User: What surface does this 94-residue minibinder cover on its target, an archaeal PAS domain-containing protein?

Target: MAKQESKTQHEELIKGVYEQLKEVLEESKQAIYIYYDDTHKICNQRFASLLGYKSVEEWSAVNKPFTEAFVNDESQEILVTTYRNAMEDKIGSDIEVSWKKKTGESVRTKVIMVPISHNGELLALHFISKI

Starting binder: SKDYWKRQLIRVVNNVFDQAIELVEKRGKISKDARSLLKIIRDLYVELMKKDGREPDPEIMRMIQELIDSTSNDAEELVKKLEELEDKVVKDIQ

Modelled complex:
């Protein structure tokens, strides 16, 4: 019961955040993703394409641990540490991340991580740009 | 160092302002999404002031709220106000 309610609550959360930022996600010149947890995340098409996924839905459906799925080993610690600090301190960071594409190729980008709130929950909004 | 983290936060704030300005340039008004970005900026600014042991500048808070509540369709004036607000926020962070 509690497990099912929490899962539905998180699905509603990510949908609400999408609606809050739909125009940003659809129209920005930057690649963008929003992360709540490994099974509740969304991005814009630019980010999906950057990592070699054909659609936002394909990217979002990947249920593996986020860093295992998308992040090269050398960037996993800094991304996790930055995420933890953003959620605890509620301020943002500007880091560099080496991403693992679906093809196995790597791409290195700047990442601006922004803690955001929706209905009392914290999420991480990320703006991605070329170095 | 504190200067390093402040420079990173300035980059975060500048990026969010750029997204808001981009939306206003496209829409000619403060749209729902631009409002959401302004609320994010407000929350970031308030949290930083807490960490600095300072109160938010009442003028900055008023300027943010004015833009959040704006019904203007004068895109040039809105962009100018967003740029003025960005400069004030960045200067206050420093």
């Amino acid at each position: 019961m509690a497990k099912q309610e929490s899962k539905t609550q998180h699905e509603e959360l990510i949908k609400g955040v999408y609606e809050q930022l739909k125009e940003v996600l659809e129209e920005s010149k930057q690649a963008i993703y929003i992360y709540y947890d490994d099974t509740h995340k969304i991005c814009n098409q630019r980010f999906a394409s950057l990592l070699g996924y054909k659609s936002v839905e394909e990217w979002s459906a990947v249920n593996k641990p986020f860093t295992e799925a998308f992040v090269n080993d050398e960037s996993q610690e800094i991304l996790v540490t930055t995420y933890r600090n953003a959620m605890e301190d509620k301020i943002g960071s500007d880091i560099e991340v080496s991403w693992k594409k679906k093809t196995g190729e790597s791409v290195r980008t700047k990442v601006i991580m922004v803690p955001i709130s929706h209905n009392g929950e914290l999420l991480a909004l990320h703006f991605i740009s070329k170095i | 160092s504190k200067d390093y983290w402040k420079r990173q936060l300035i980059r975060v704030v500048n990026n969010v302002f750029d997204q808001a300005i981009e939306l206003v340039e496209k829409r000619g008004k403060i749209s729902k999404d631009a409002r959401s970005l302004l609320k994010i900026i407000r929350d970031l600014y308030v949290e930083l002031m807490k960490k600095d042991g300072r109160e938010p500048d009442p003028e900055i808070m008023r300027m943010i709220q004015e833009l959040i509540d704006s019904t203007s369709n004068d895109a040039e004036e809105l962009v100018k106000k967003l740029e003025e607000l960005e400069d004030k926020v960045v200067k206050d962070i420093q």

Expert: Two binder helices lie across hydrophobic strand residues of the target, including I112, V114, I116 and F127. Target residues E19 to Q30 form one largely polar rim, and D89 to D94 form another. All structures and outcomes here are computed predictions, untested by experiment.

User: Each round compares one binder mutation with the parent, the best design so far. What is the verdict on I40->V?

Expert: Strongly detrimental, by prediction. In helix 2, valine touches target I116 as isoleucine does, but binder K32 loses its hydrogen bond to the target E19 backbone, and binder L44 leaves target V114. The smaller side chain may fill this hydrophobic spot less well.

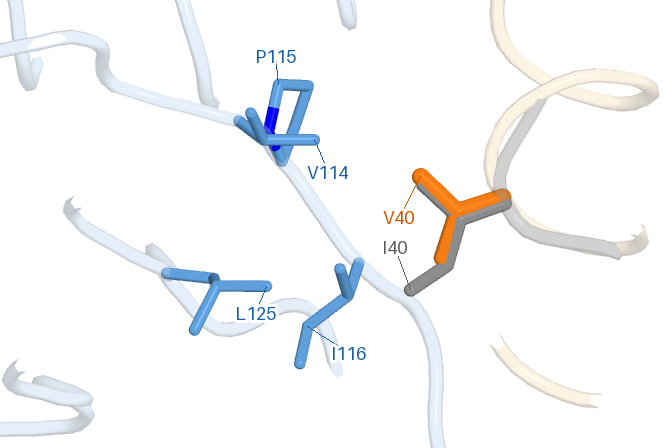
I40->V near target V114, P115 and I116, with the old side chain gray, the new one orange and target residues blue. Only one of the repeated predictions is pictured each time, with dashes for its possible hydrogen bonds; some don't hold up in repeat predictions, and the text doesn't count them.

User: Does D33->E give better affinity than the parent has?

Expert: No, poorer predicted affinity. The aspartate, in helix 2, hydrogen-bonds to the backbone of target K22, E23 and V24. Glutamate still rests against target L21 and E23 but loses those bonds, probably because its extra carbon carries the carboxylate out of position.

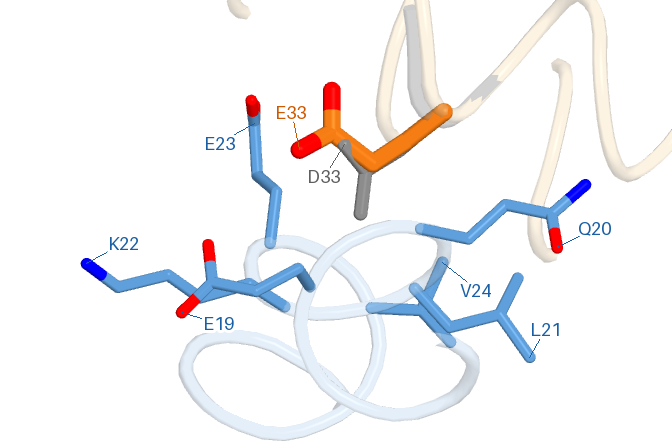
D33->E beside target residues E19 to V24.

User: How does E47->I affect the bound state?

Expert: The modelled bound state is destabilised. This helix 2 glutamate lies against target K90, whereas with isoleucine the binder docks differently, placing it against target E23, V24, E27 and S28. A new hydrophobic group at the rim may encourage a competing arrangement.

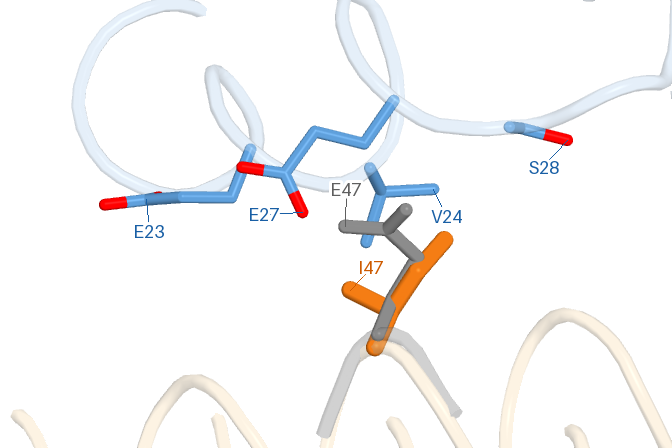
E47->I near target E23, V24, E27 and S28, with the old binder laid onto the new pose.

User: Briefly, D33->W and binding?

Expert: It is predicted to impair binding severely. Tryptophan lies along target L21, K22 and E23 and bonds to the target E19 backbone, while binder K32 loses its own bond there. Added packing apparently cannot replace the aspartate's backbone hydrogen bonds.

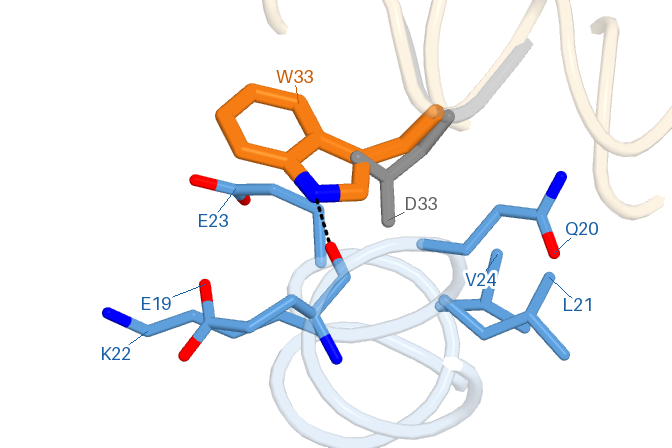
D33->W beside target residues E19 to V24.

User: Does I40->F leave binding intact?

Expert: No, it impairs predicted binding. The binder takes another pose, with the ring meeting target V24, I32, L125 and F127 instead of I116. Phenylalanine may be too bulky for the space isoleucine occupies.

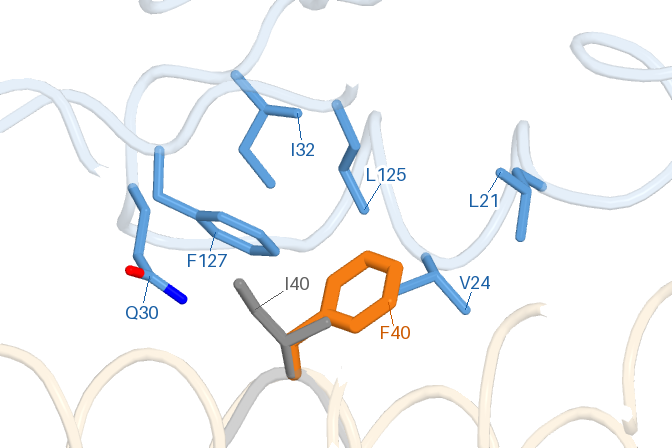
I40->F near target V24, I32, L125 and F127, with the old binder laid onto the new pose.

User: Verdict on E47->D?

Expert: Strongly detrimental in the prediction. The parent's glutamate touches target K90, but the variant cannot be placed reliably, so there are no new contacts to interpret. Since the charge is unchanged, reach or aspartate's weaker tendency to form helices may matter.

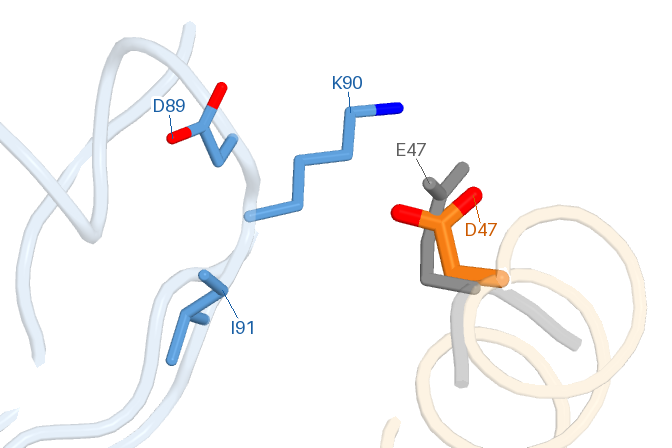
E47->D with target D89, K90 and I91.

User: Does N15->F give better affinity than the parent has?

Expert: No, much poorer predicted affinity. In helix 1, asparagine hydrogen-bonds to target Q30 while sitting against target I112 and F127. Phenylalanine cannot make that bond and meets target I116 in a shifted pose. Binder R11 also loses its salt bridge to target D94, and binder Q19 its bond to target Q30.

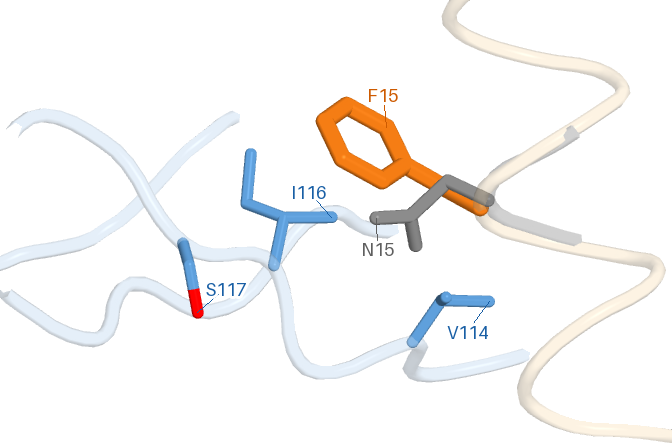
N15->F near target V114, I116 and S117, with the old binder laid onto the new pose.

User: How would you characterise the impact of R11->K on the bound state?

Expert: It is greatly stabilised in the prediction, and this variant replaces the starting design as parent. The helix 1 lysine stays against target D94, though without arginine's salt bridge. Binder Q8, V12 and L23 gain contacts with target S93, V114 and E23, respectively, suggesting that the slimmer side chain lets the helix settle more snugly.

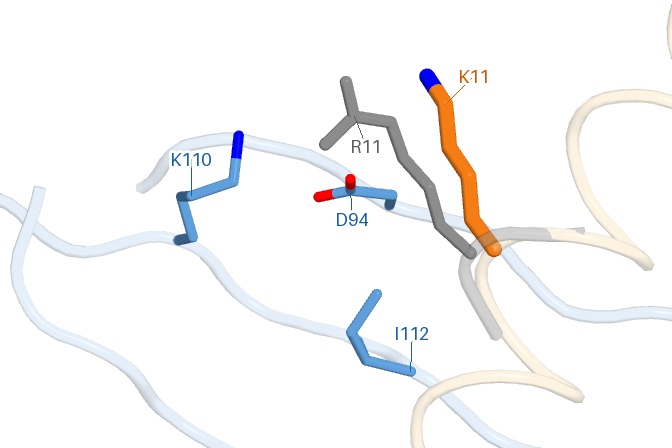
R11->K with target D94, K110 and I112.

User: In brief, what does L44->V do to binding?

Expert: It sharply impairs predicted binding. Leucine in helix 2 reaches target P115, while valine only grazes target V114. Binder Q8 also loses contact with target S93. Valine is probably too short to cover this hydrophobic patch.

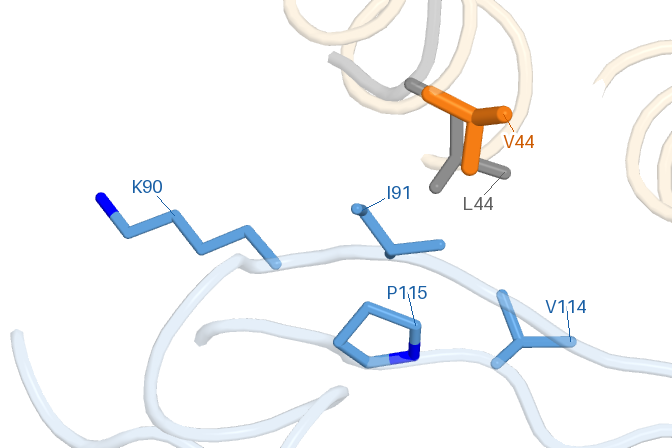
L44->V with target K90, I91, V114 and P115.

User: Does K11->N leave binding intact?

Expert: No, predicted binding is far weaker. Asparagine keeps touching target D94 and even hydrogen-bonds to it, but binder Q8 and V12 lose their contacts with target S93 and V114, respectively. A neutral hydrogen bond seems a poor exchange for that packing and a positive charge beside an aspartate.

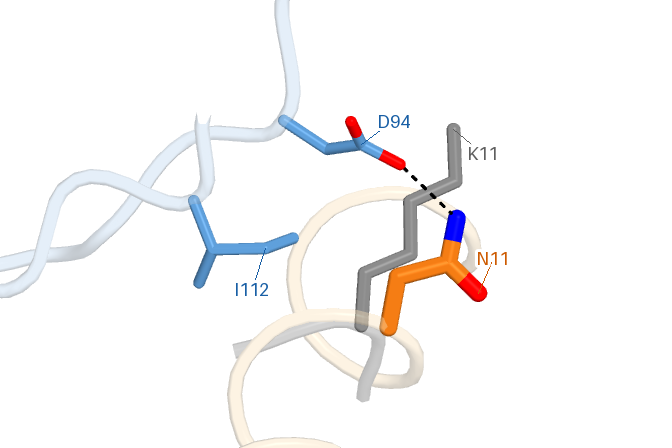
K11->N with target D94 and I112.

User: What is the verdict on N15->Q?

Expert: It is predicted to be very detrimental. Glutamine keeps the bond to target Q30 and the packing on target I112 and F127, although binder Q8 leaves target S93. The contacts hardly explain so large a drop; the site may lack room for anything bigger than asparagine.

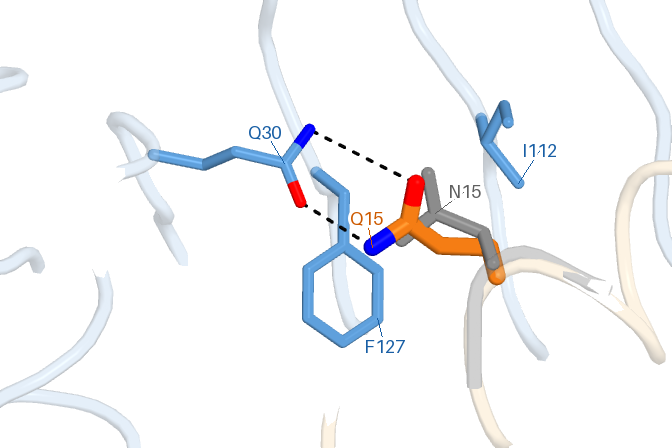
N15->Q with target Q30, I112 and F127.

User: Does D33->E improve affinity now that the parent carries K11?

Expert: No, computed affinity is much poorer. Glutamate keeps the backbone bond to target E23 but loses those to target K22 and V24, and binder S31 no longer bonds to target E23. Again, the same charge on a longer arm seems to fit badly.

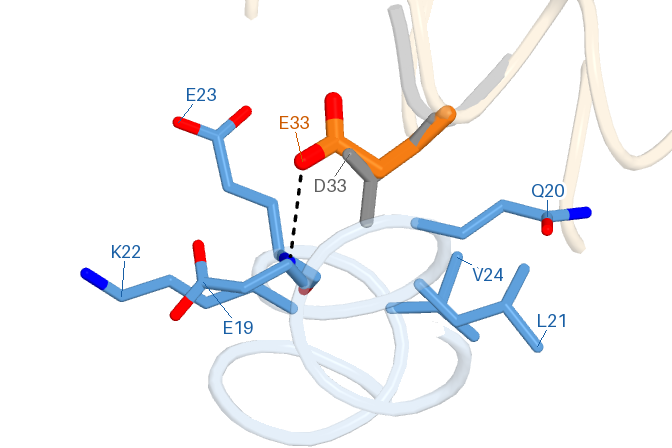
D33->E alongside target residues E19 to V24.

User: What does D33->Y do to the bound state?

Expert: It is heavily destabilised in the model. The binder shifts, and tyrosine finds no lasting contact to replace aspartate's backbone bonds. Binder R27, S31 and K32 also lose polar links to this rim, which suggests that the ring pushes the region out of register.

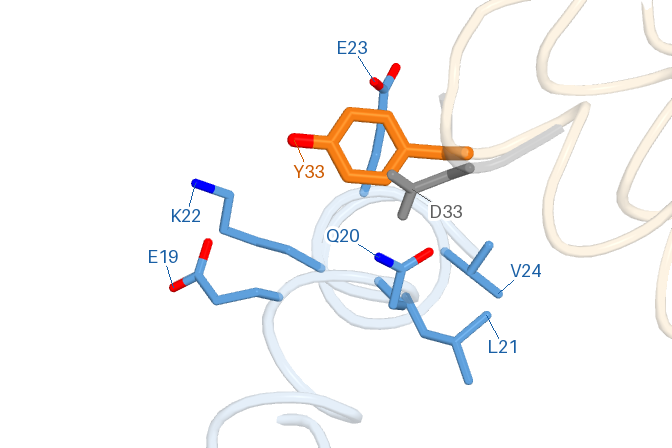
D33->Y beside target residues E19 to V24.

User: Briefly, L48->G and binding?

Expert: It improves predicted binding, so G48 joins K11 in the parent. With either residue, this helix 2 position only brushes target I91. Binder L44 regains target V114, while binder K51 gives up packing and a backbone bond with target D89. Removing bulk may help L44 settle, though the contacts give no clear explanation.

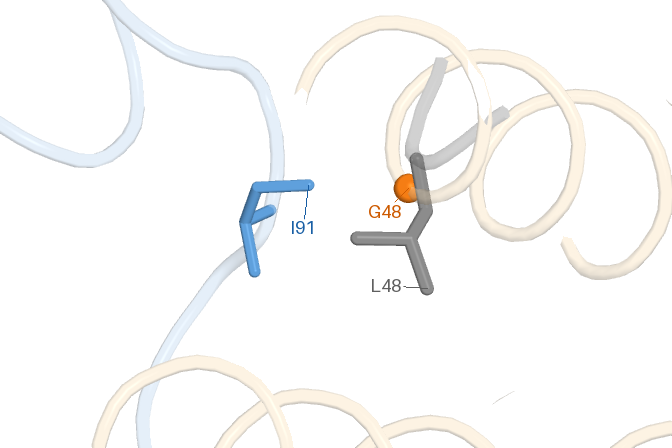
L48->G next to target I91.

User: Does R27->H leave binding intact?

Expert: Yes, predicted binding is essentially untouched, and the parent keeps R27. In helix 1, arginine forms salt bridges with target E23 and E27, whereas histidine just hydrogen-bonds to the latter. Those bridges may be worth little, as is common where water competes for charged groups.

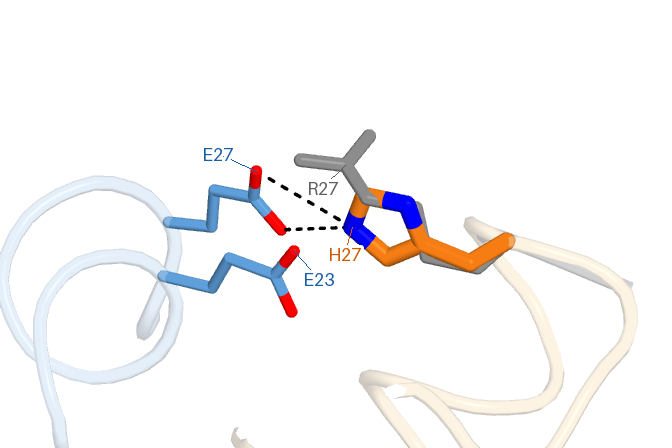
R27->H with target E23 and E27.

User: Verdict on I40->V in this parent?

Expert: Detrimental, as modelled. Valine again keeps the contact with target I116, and this time binder E22 loses touch with target K29. Losses in two backgrounds suggest that isoleucine's extra carbon matters even though its partner stays the same.

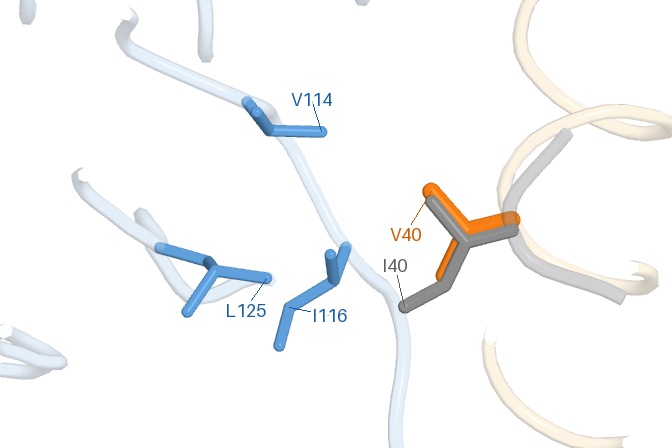
I40->V with target V114, I116 and L125.

User: Does D33->I give better affinity than the parent has?

Expert: No, far poorer predicted affinity. Isoleucine touches target Q20, E23 and V24, but its side chain cannot accept hydrogen bonds from the backbone. Binder S31, K32 and S36 lose hydrogen bonds too, so aspartate appears to organise the surrounding network.

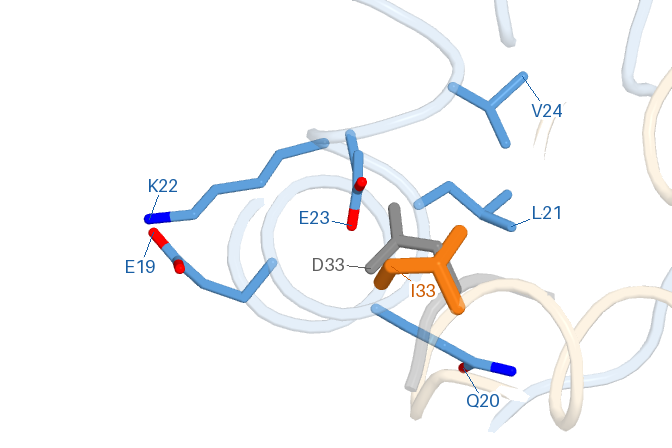
D33->I beside target residues E19 to V24.

User: How does V12->I affect the bound state?

Expert: It is strongly destabilised in the prediction. From helix 1, both residues touch target G92, S93, I112 and V114, but binder Q8 and V16 lose contact with target S93 and V114, respectively. The extra carbon may act as a wedge, holding its neighbours off the strands.

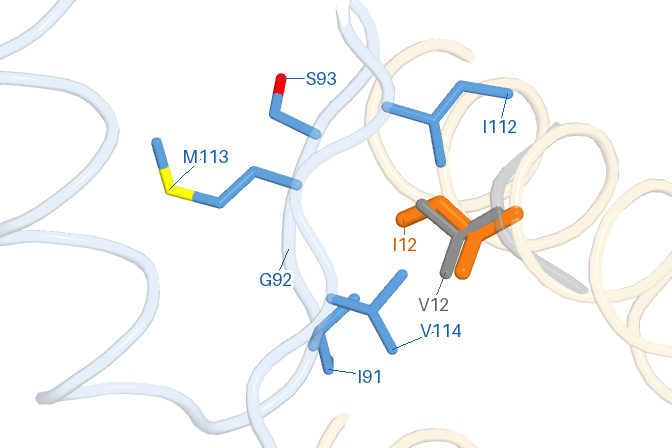
V12->I with target G92, S93, I112 and V114.

User: Does Q19->N leave binding intact?

Expert: Yes, predicted binding is about the same, and the parent keeps Q19. The shorter amide in helix 1 preserves the hydrogen bonds to target S28 and Q30 and the contact with target F127, while binder L23 and K26 gain packing against target E27. Either length seems to serve.

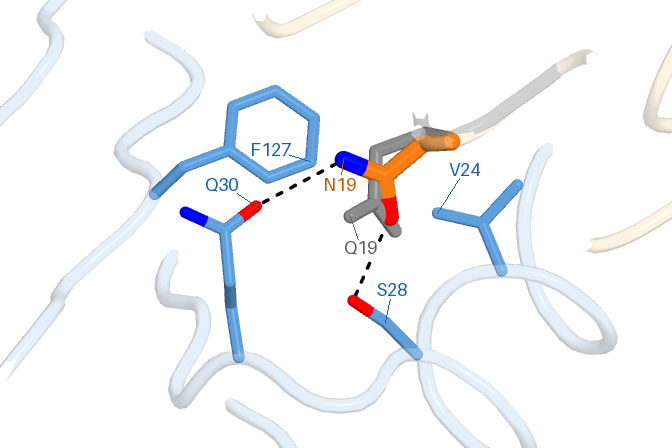
Q19->N with target V24, S28, Q30 and F127.

User: Which design comes out best overall?

Expert: The one carrying R11->K and L48->G. It is predicted to bind far better than the start, and its interface is modelled with confidence.

Final binder: SKDYWKRQLIKVVNNVFDQAIELVEKRGKISKDARSLLKIIRDLYVEGMKKDGREPDPEIMRMIQELIDSTSNDAEELVKKLEELEDKVVKDIQ

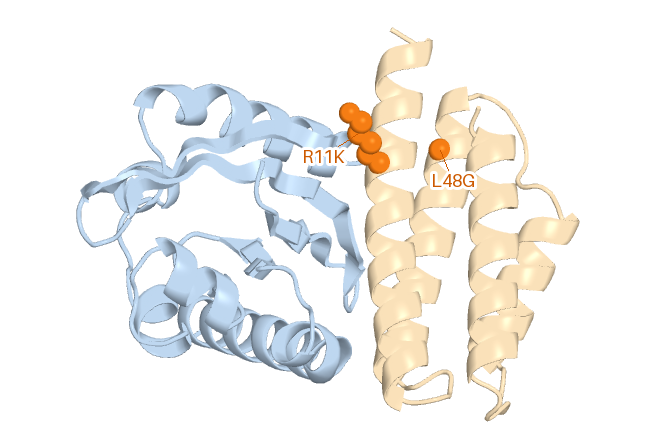
The whole final complex, with the target pale blue, the binder pale orange and the changes from the start as orange spheres.

User: What does this target want from a binder?

Expert: The predictions favor closely sized hydrophobic side chains over the strands: binder V12 against target G92, S93, I112 and V114, binder I40 against target I116, and binder L44 against target I91, V114 and P115. They disfavor isoleucine at binder position 12, valine or phenylalanine at 40, and valine at 44.

Around that core, they favor short polar anchors. Binder D33 bonds to the backbone of target K22, E23 and V24, and longer, aromatic or aliphatic replacements all fare worse. Binder N15 bonds to target Q30 and tolerates neither glutamine nor phenylalanine.

Beside target D94, they prefer lysine at binder position 11 to arginine or asparagine, and in the final complex it does form a salt bridge. They also favor glutamate over aspartate or isoleucine at binder position 47, and glycine over leucine at 48. There is some freedom at binder positions 19, which accepts either amide, and 27, which accepts histidine. Elsewhere, avoid assuming that a conservative mutation is harmless, because a single carbon more or less can cost much of the predicted affinity.